# Nanobody substitutions against acyl carrier protein AcpXL

The target is acyl carrier protein AcpXL from Alphaproteobacteria.

Target sequence: MENIEEKVLELVRKQTGIDPKQITPNRKFEDLNLDSVAIVELVFSLEETFDISIPFEGLDESEIKKHFYNVSSLADHIKDLLQKNA

Starting nanobody, numbered sequentially along the chain: QVQLAETGGGLVQPGGARTLSCAASESIFDFYAMGWYRQAPGKPRELVAEINRLGRTKYGDSLKGRFTISRDNAANTVNLQMNNLAPEDTALYYCNAITLKNLIPKHYWGQGTQVTVSS

Modelled complex:
């Protein structure tokens, strides 16, 4: 359970090509200027690593942005998805 | 800009099989997911099958086992194998591609190809 945040942090650092020192659990993703290709690659890496499907269809844009706010919020979202067998 | 072209529709006998193919103007790996939807007269459009870049699939309720979605990387197509077709499968079948622009899904649609199952 606690390992989820560390794995998410590792994947964000790996997939974005941004200096890993700039990526911490509380650093906002919007401040990192991620391009759309990097975001899609990150989504697939998360889905593959955790064996989950991250939902996007039918969700409010604000809800999606809350989940993708920083590493910490994304890890919380993944934890919830794993519990709901999403 | 994104263009999707369906082929393979037509008239088929009950119990028959048919393969639909969707060619994309861009690499199929540039999309978050691709798939097939269908719409019969007087009914809402419904998911038939979806496949993402990781190869994970989803099927509409009751279609599992009869319908199989796959990718053909060499042809740059996404294909739908339909088996044991029945009159209730008669519909306009649409290819669909999904991008994630700023985490917001955007759907692109083909013109559709008609599959008609008649005795």
């Amino acid at each position: 359970m606690e390992n989820i945040e560390e794995k998410v942090l590792e994947l964000v650092r790996k997939q974005t090509g941004i200096d890993p020192k700039q990526i911490t659990p509380n650093r906002k993703f919007e401040d990192l200027n991620l391009d759309s290709v990097a975001i899609v690659e990150l989504v697939f890496s998360l889905e593959e690593t955790f064996d989950i499907s991250i939902p996007f269809e039918g969700l409010d844009e604000s809800e999606i942005k809350k989940h993708f706010y920083n590493v910490s919020s994304l890890a919380d979202h993944i934890k919830d998805l794993l519990q709901k067998n999403a | 800009q994104v263009q999707l072209a369906e082929t393979g529709g037509g008239l088929v006998q009950p119990g028959g099989a048919r393969t639909l193919s969707c060619a994309a103007s861009e690499s199929i790996f540039d999309f978050y997911a691709m798939g097939w939807y269908r719409q019969a007269p007087g009914k809402p459009r419904e998911l038939v099958a979806e496949i993402n870049r990781l190869g994970r699939t989803k099927y509409g309720d009751s279609l599992k086992g009869r319908f199989t979605i796959s990718r053909d990387n060499a042809a740059n197509t996404v294909n739908l194998q339909m088996n044991n077709l029945a009159p209730e499968d008669t519909a306009l079948y649409y290819c669909n591609a999904i991008t994630l622009k700023n985490l917001i899904p955007k759907h692109y649609w083909g013109q559709g190809t008609q599959v008609t199952v008649s005795s």

All structures and outcomes here are computed predictions, and none is measured.

## 1. Y32L and R56Q

Problem: With the starting nanobody as the baseline, explain briefly how Y32L with R56Q changes binding.

Solution: The pair erodes predicted binding, and the mutant cannot be placed reliably. Binder Y32 rests against target F44 and F56, while binder R56 forms a salt bridge with target D51 and hydrogen-bonds to the backbone of E47 and I52. Losing either the ring or the charge could be responsible.

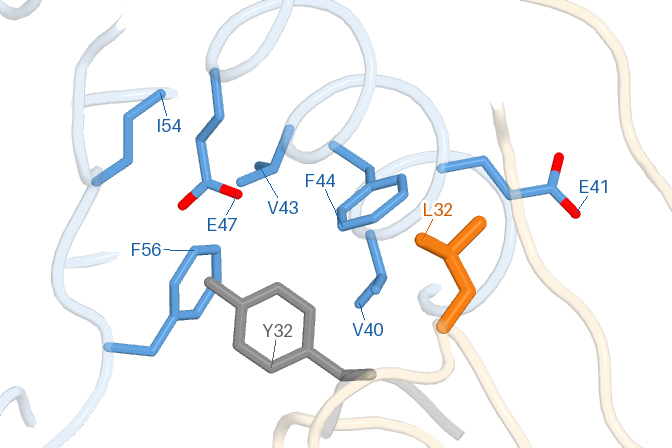
Y32L near target F44 and F56, with the old side chain gray, the new one orange and target residues blue. Only one of the repeated predictions is pictured each time, with dashes for its possible hydrogen bonds; a bond that most other predictions lack is treated as absent in the text.

## 2. F29T

Problem: Is there any binding benefit from F29T?

Solution: None; it is a predicted liability, leaving the binding position uncertain. Binder F29, in CDR1, has no lasting target contact, so contacts do not explain this. Its ring may support the loop's shape.

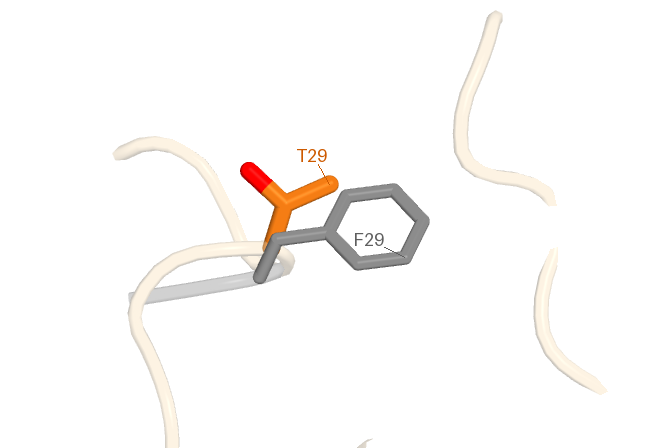
F29T laid onto the baseline pose, with no target residue close enough to draw.

## 3. Y32H and H107N

Problem: Do Y32H and H107N strengthen the binder's hold?

Solution: No, predicted binding weakens, and no dependable complex emerges. Histidine offers target F44 and F56 a smaller, more polar ring. In CDR3, asparagine replaces a ring that lies against target E57 and hydrogen-bonds to it. Either change may contribute.

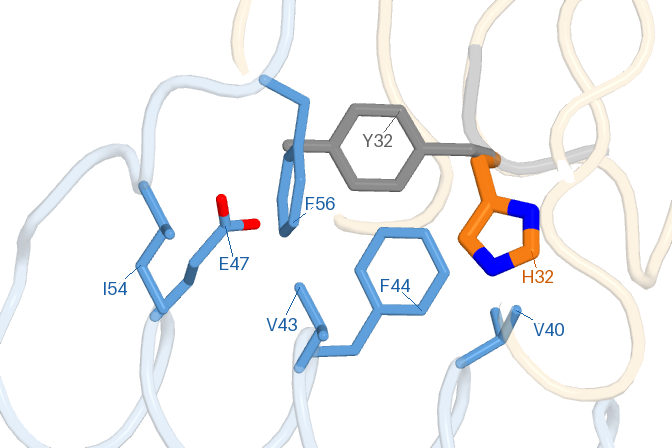
Y32H laid onto the baseline pose near target F44 and F56.

## 4. R56I and L100D

Problem: Does the mutant carrying R56I and L100D outperform the baseline?

Solution: No, it is predicted to underperform, without a settled pose. Isoleucine cannot reproduce binder R56's salt bridge or side-chain hydrogen bonds. Aspartate puts a charge where binder L100 meets nonpolar target V40 and F56. Both are plausible costs.

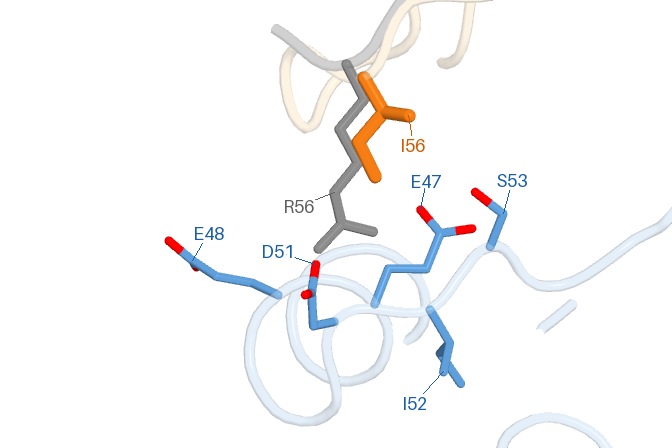
R56I laid onto the baseline pose near target E47, D51 and I52.

## 5. D30G and I104L

Problem: If D30G and I104L were the only differences from the baseline, would binding remain the same?

Solution: No, predicted binding increases greatly, and this mutant becomes the baseline. Binder D30 has no consistent contact, whereas glycine just grazes target V40. Binder L104 keeps isoleucine's contact with target E61, and neighbouring L103 gains target K65. Removing a negative charge near an acidic target may help, as may reshaping CDR3, but neither substitution is tested alone.

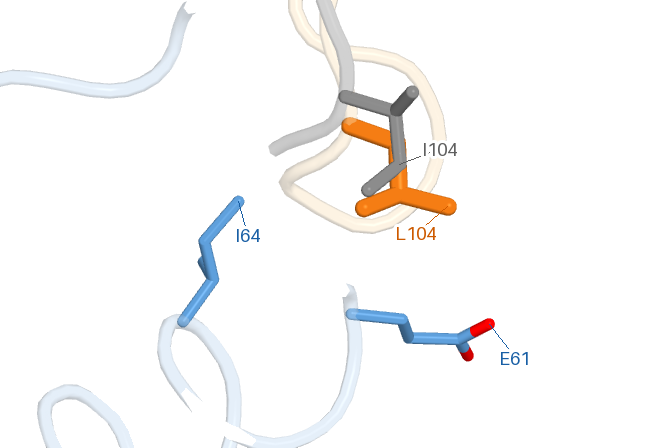
I104L beside target E61 and I64.

## 6. R53Y

Problem: Would the binder bind better or worse after R53Y?

Solution: Much worse, the prediction says, with no reliable placement. Binder R53, in CDR2, leans on target F44 and forms a salt bridge with E41 in the starting design. Tyrosine could still offer packing, so the missing positive charge is a plausible cause.

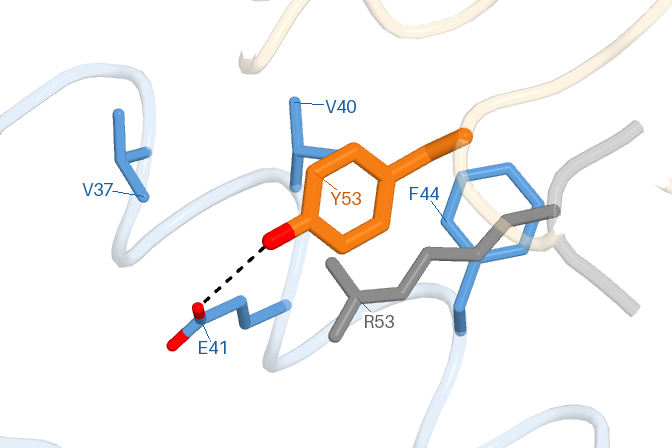
R53Y near target V40, E41 and F44.

## 7. T99Q

Problem: Explain briefly how T99Q changes binding.

Solution: It leaves predicted binding about as it is, and the baseline stands. Threonine and glutamine at this CDR3 position both only brush target S36, suggesting that the interface depends little on either.

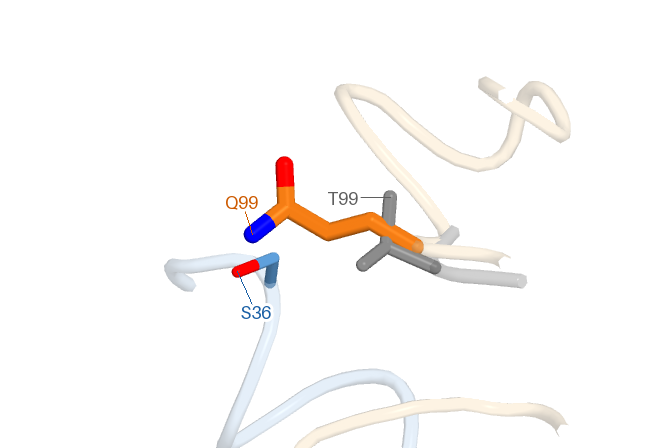
T99Q beside target S36.

## 8. L100I

Problem: Does L100I bring any binding benefit?

Solution: None; it is a large predicted liability. Both residues nestle against target I39, V40 and F56 and make a backbone hydrogen bond to S36, so the contacts leave the drop unexplained. Isoleucine branches closer to the backbone and may fit less comfortably.

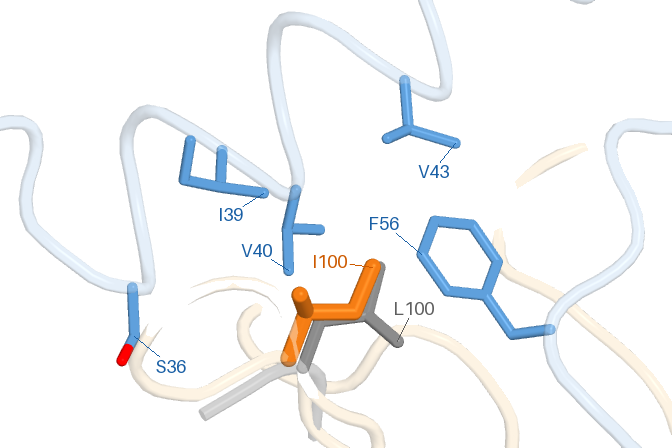
L100I among target S36, I39, V40 and F56.

## 9. L54M

Problem: Does L54M strengthen the binder's hold?

Solution: No, predicted binding gets far weaker. Binder L54 lies across target F44, E47 and E48, but methionine keeps only F44. Binder Y32 also loses a hydrogen bond to the backbone of target I54, binder R56 its salt bridge with target E47, and binder L103 its contact with target K65. Leucine's branched shape may help seat the whole binder.

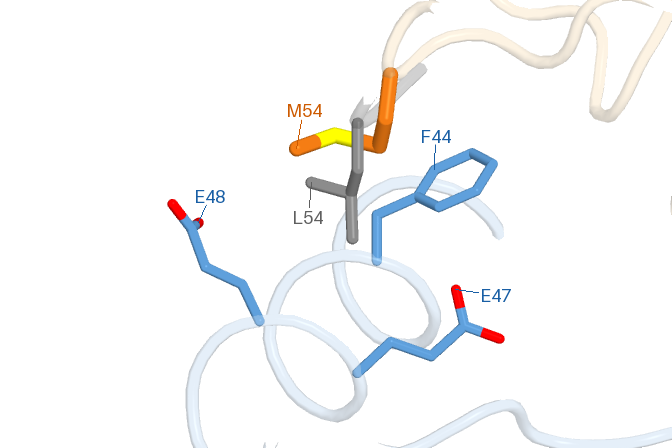
L54M beside target F44, E47 and E48.

## 10. Y32S and L100Y

Problem: Is it correct that the mutant with Y32S and L100Y outperforms the baseline?

Solution: Incorrect; it is predicted to fall far short, and its pose is unresolved. Serine removes the binder ring that covers target F44 and F56 and probably cannot reach the I54 backbone. Tyrosine may crowd leucine's place against target I39, V40 and F56. The two effects cannot be separated.

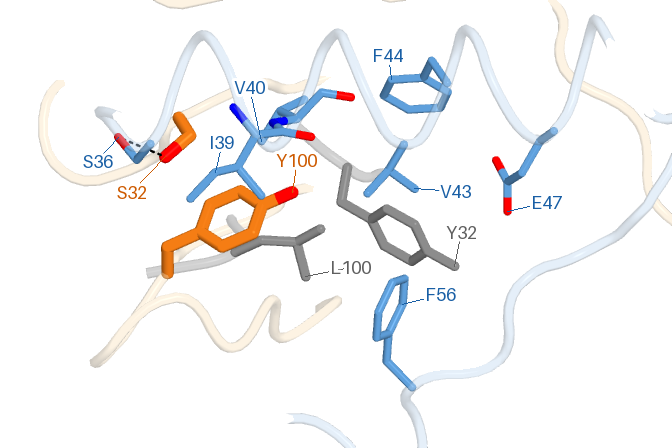
L100Y and Y32S near target I39, V40, F44 and F56.

## 11. F29L and N52Y

Problem: With only F29L and N52Y changed, would binding remain the same?

Solution: No, predicted binding decreases sharply, and no convincing complex forms. Binder F29 only skims target V40, while binder N52 sits against target F44. Tyrosine may be too bulky there, although the earlier F29T result makes the lost CDR1 ring a suspect too.

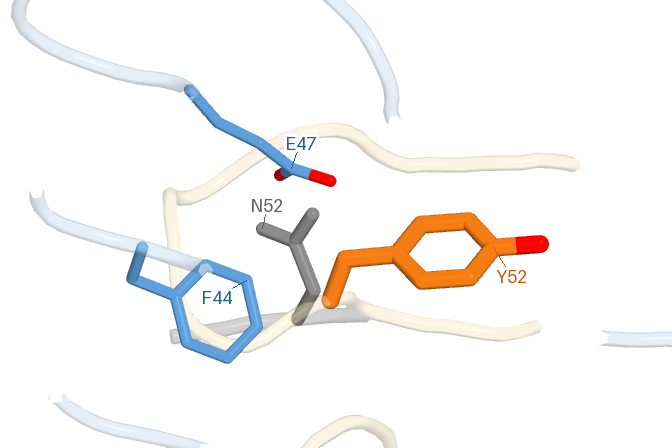
N52Y laid onto the baseline pose near target F44 and E47.

## 12. L54N

Problem: Is binding better or worse after L54N?

Solution: Far worse, as modelled. Like methionine, asparagine retains target F44 but loses E47 and E48. Since a nonpolar and a polar replacement share this loss, leucine's shape appears to matter beyond its hydrophobicity.

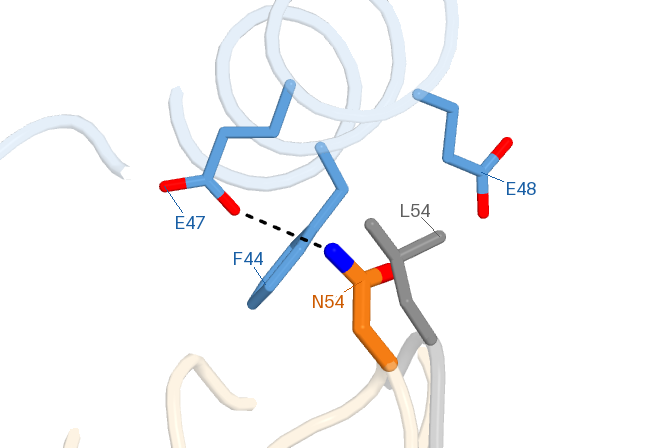
L54N beside target F44, E47 and E48.

## 13. P105I

Problem: Explain briefly what P105I does to binding.

Solution: It erodes predicted binding severely, leaving no trustworthy pose. Binder P105 presses against target F56 and E57. Isoleucine is also nonpolar, but lacks the backbone restraint with which proline probably holds CDR3 in shape.

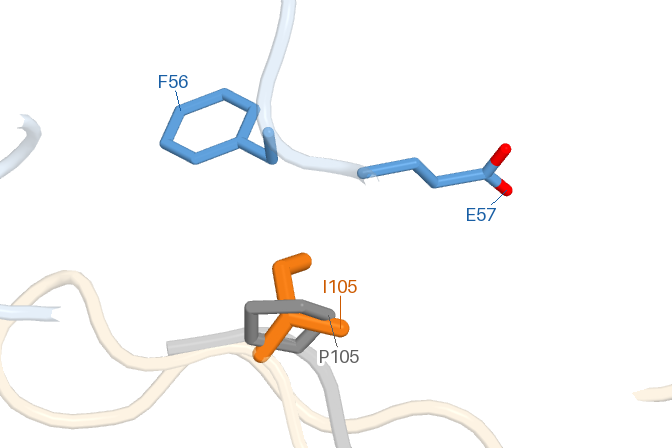
P105I near target F56 and E57.

## 14. L103F

Problem: Is there any binding benefit from L103F?

Solution: Yes, a predicted benefit, and this mutant becomes the baseline. Leucine touches target I39, K65 and F68; phenylalanine keeps I39 and F68 and trades K65 for target F29, L34 and L42. The larger ring seems to fill a hydrophobic pocket more completely. Binder L100 also gains target V43 and binder L104 gains target I64, although binder R56 loses its salt bridge with target D51.

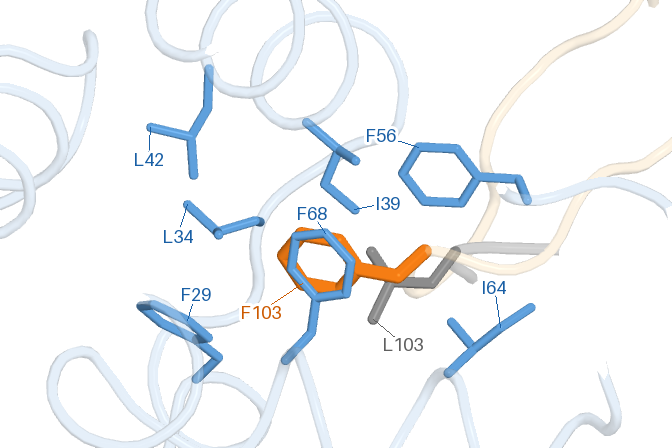
L103F among target F29, L34, I39, L42 and F68.

## 15. K101E and H107Y

Problem: Do K101E and H107Y strengthen the binder's hold?

Solution: Yes, they strengthen predicted binding, and both enter the baseline. Binder K101 has no regular contact, and glutamate merely brushes target S36. Binder Y107 keeps histidine's hydrogen bond to target E57 and adds packing against it.

Target E57 also gains a salt bridge with binder K58 and contact with binder I98, while losing binder P105 and coming close to the like charge of binder E50. This rearrangement may explain the gain, but neither substitution can be credited alone.

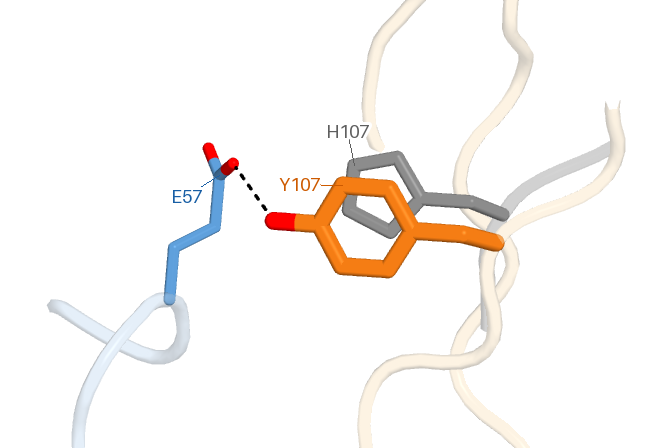
H107Y beside target E57.

## 16. G30L and R53Y

Problem: Does the mutant with G30L and R53Y outperform the baseline?

Solution: No, it is predicted to underperform. Like glycine, binder L30 only grazes target V37 and V40. Binder Y53 keeps target F44 and adds V40, but gives up arginine's salt bridge with E41. That agrees with the earlier R53Y result, though G30L may contribute.

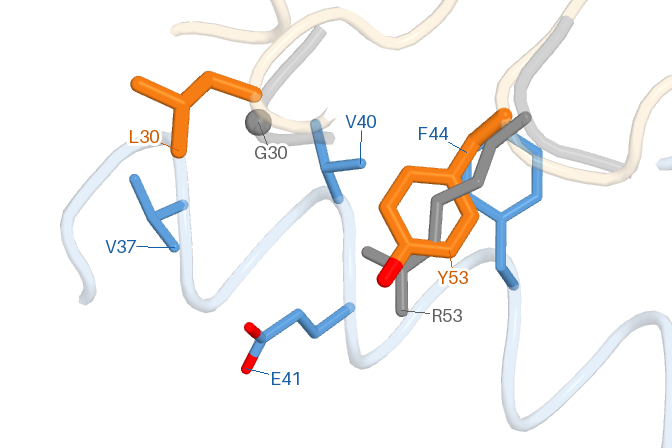
R53Y and G30L near target V37, V40, E41 and F44.

## 17. I98L and F103N

Problem: If I98L and F103N were the only differences, would binding remain the same?

Solution: No, predicted binding decreases steeply, and the mutant has no credible pose. Binder I98 rests on target E57, while binder F103 contacts target F29, L34, I39, L42 and F68. Small, polar asparagine is a poor match for that pocket and the likelier cause, but I98L is not tested separately.

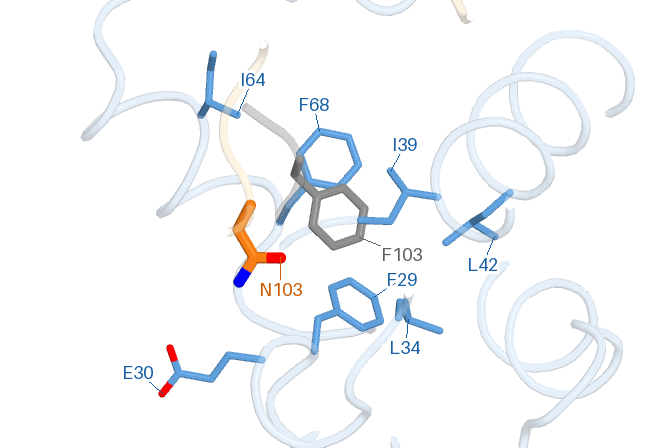
F103N laid onto the baseline pose among target F29, L34, I39, L42 and F68.

## What this target wants from a binder

The best design is mutant 15, carrying D30G, K101E, L103F, I104L and H107Y. It is predicted to bind far better than the start, with a confidently modelled interface.

Final sequence: QVQLAETGGGLVQPGGARTLSCAASESIFGFYAMGWYRQAPGKPRELVAEINRLGRTKYGDSLKGRFTISRDNAANTVNLQMNNLAPEDTALYYCNAITLENFLPKYYWGQGTQVTVSS

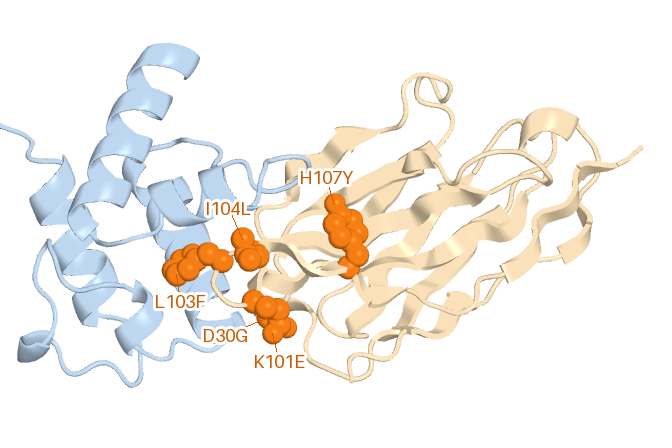
The final complex, with the target pale blue, the binder pale orange and side chains that differ from the start as orange spheres.

The predictions favor a hydrophobic CDR3 with closely matched shapes. Binder 103 suits an aromatic ring among target F29, L34, I39, L42 and F68. Binder 100 prefers leucine against target I39, V40, V43 and F56, and binder P105 is best kept against target F56. Binder L104, introduced together with G30, covers target E61, I64 and K65.

Around target F44, they favor keeping binder Y32, N52 and L54, with the clearest evidence for leucine at 54. The target's acidic residues suit positive or hydrogen-bonding partners: binder R53 for target E41, binder R56 for target E47, and binder K58 and Y107 for target E57.

The predictions argue against removing those arginines, making the hydrophobic contacts polar, or replacing binder F29 despite its scant contact. Even conservative swaps such as L100I and L54M carry large predicted costs.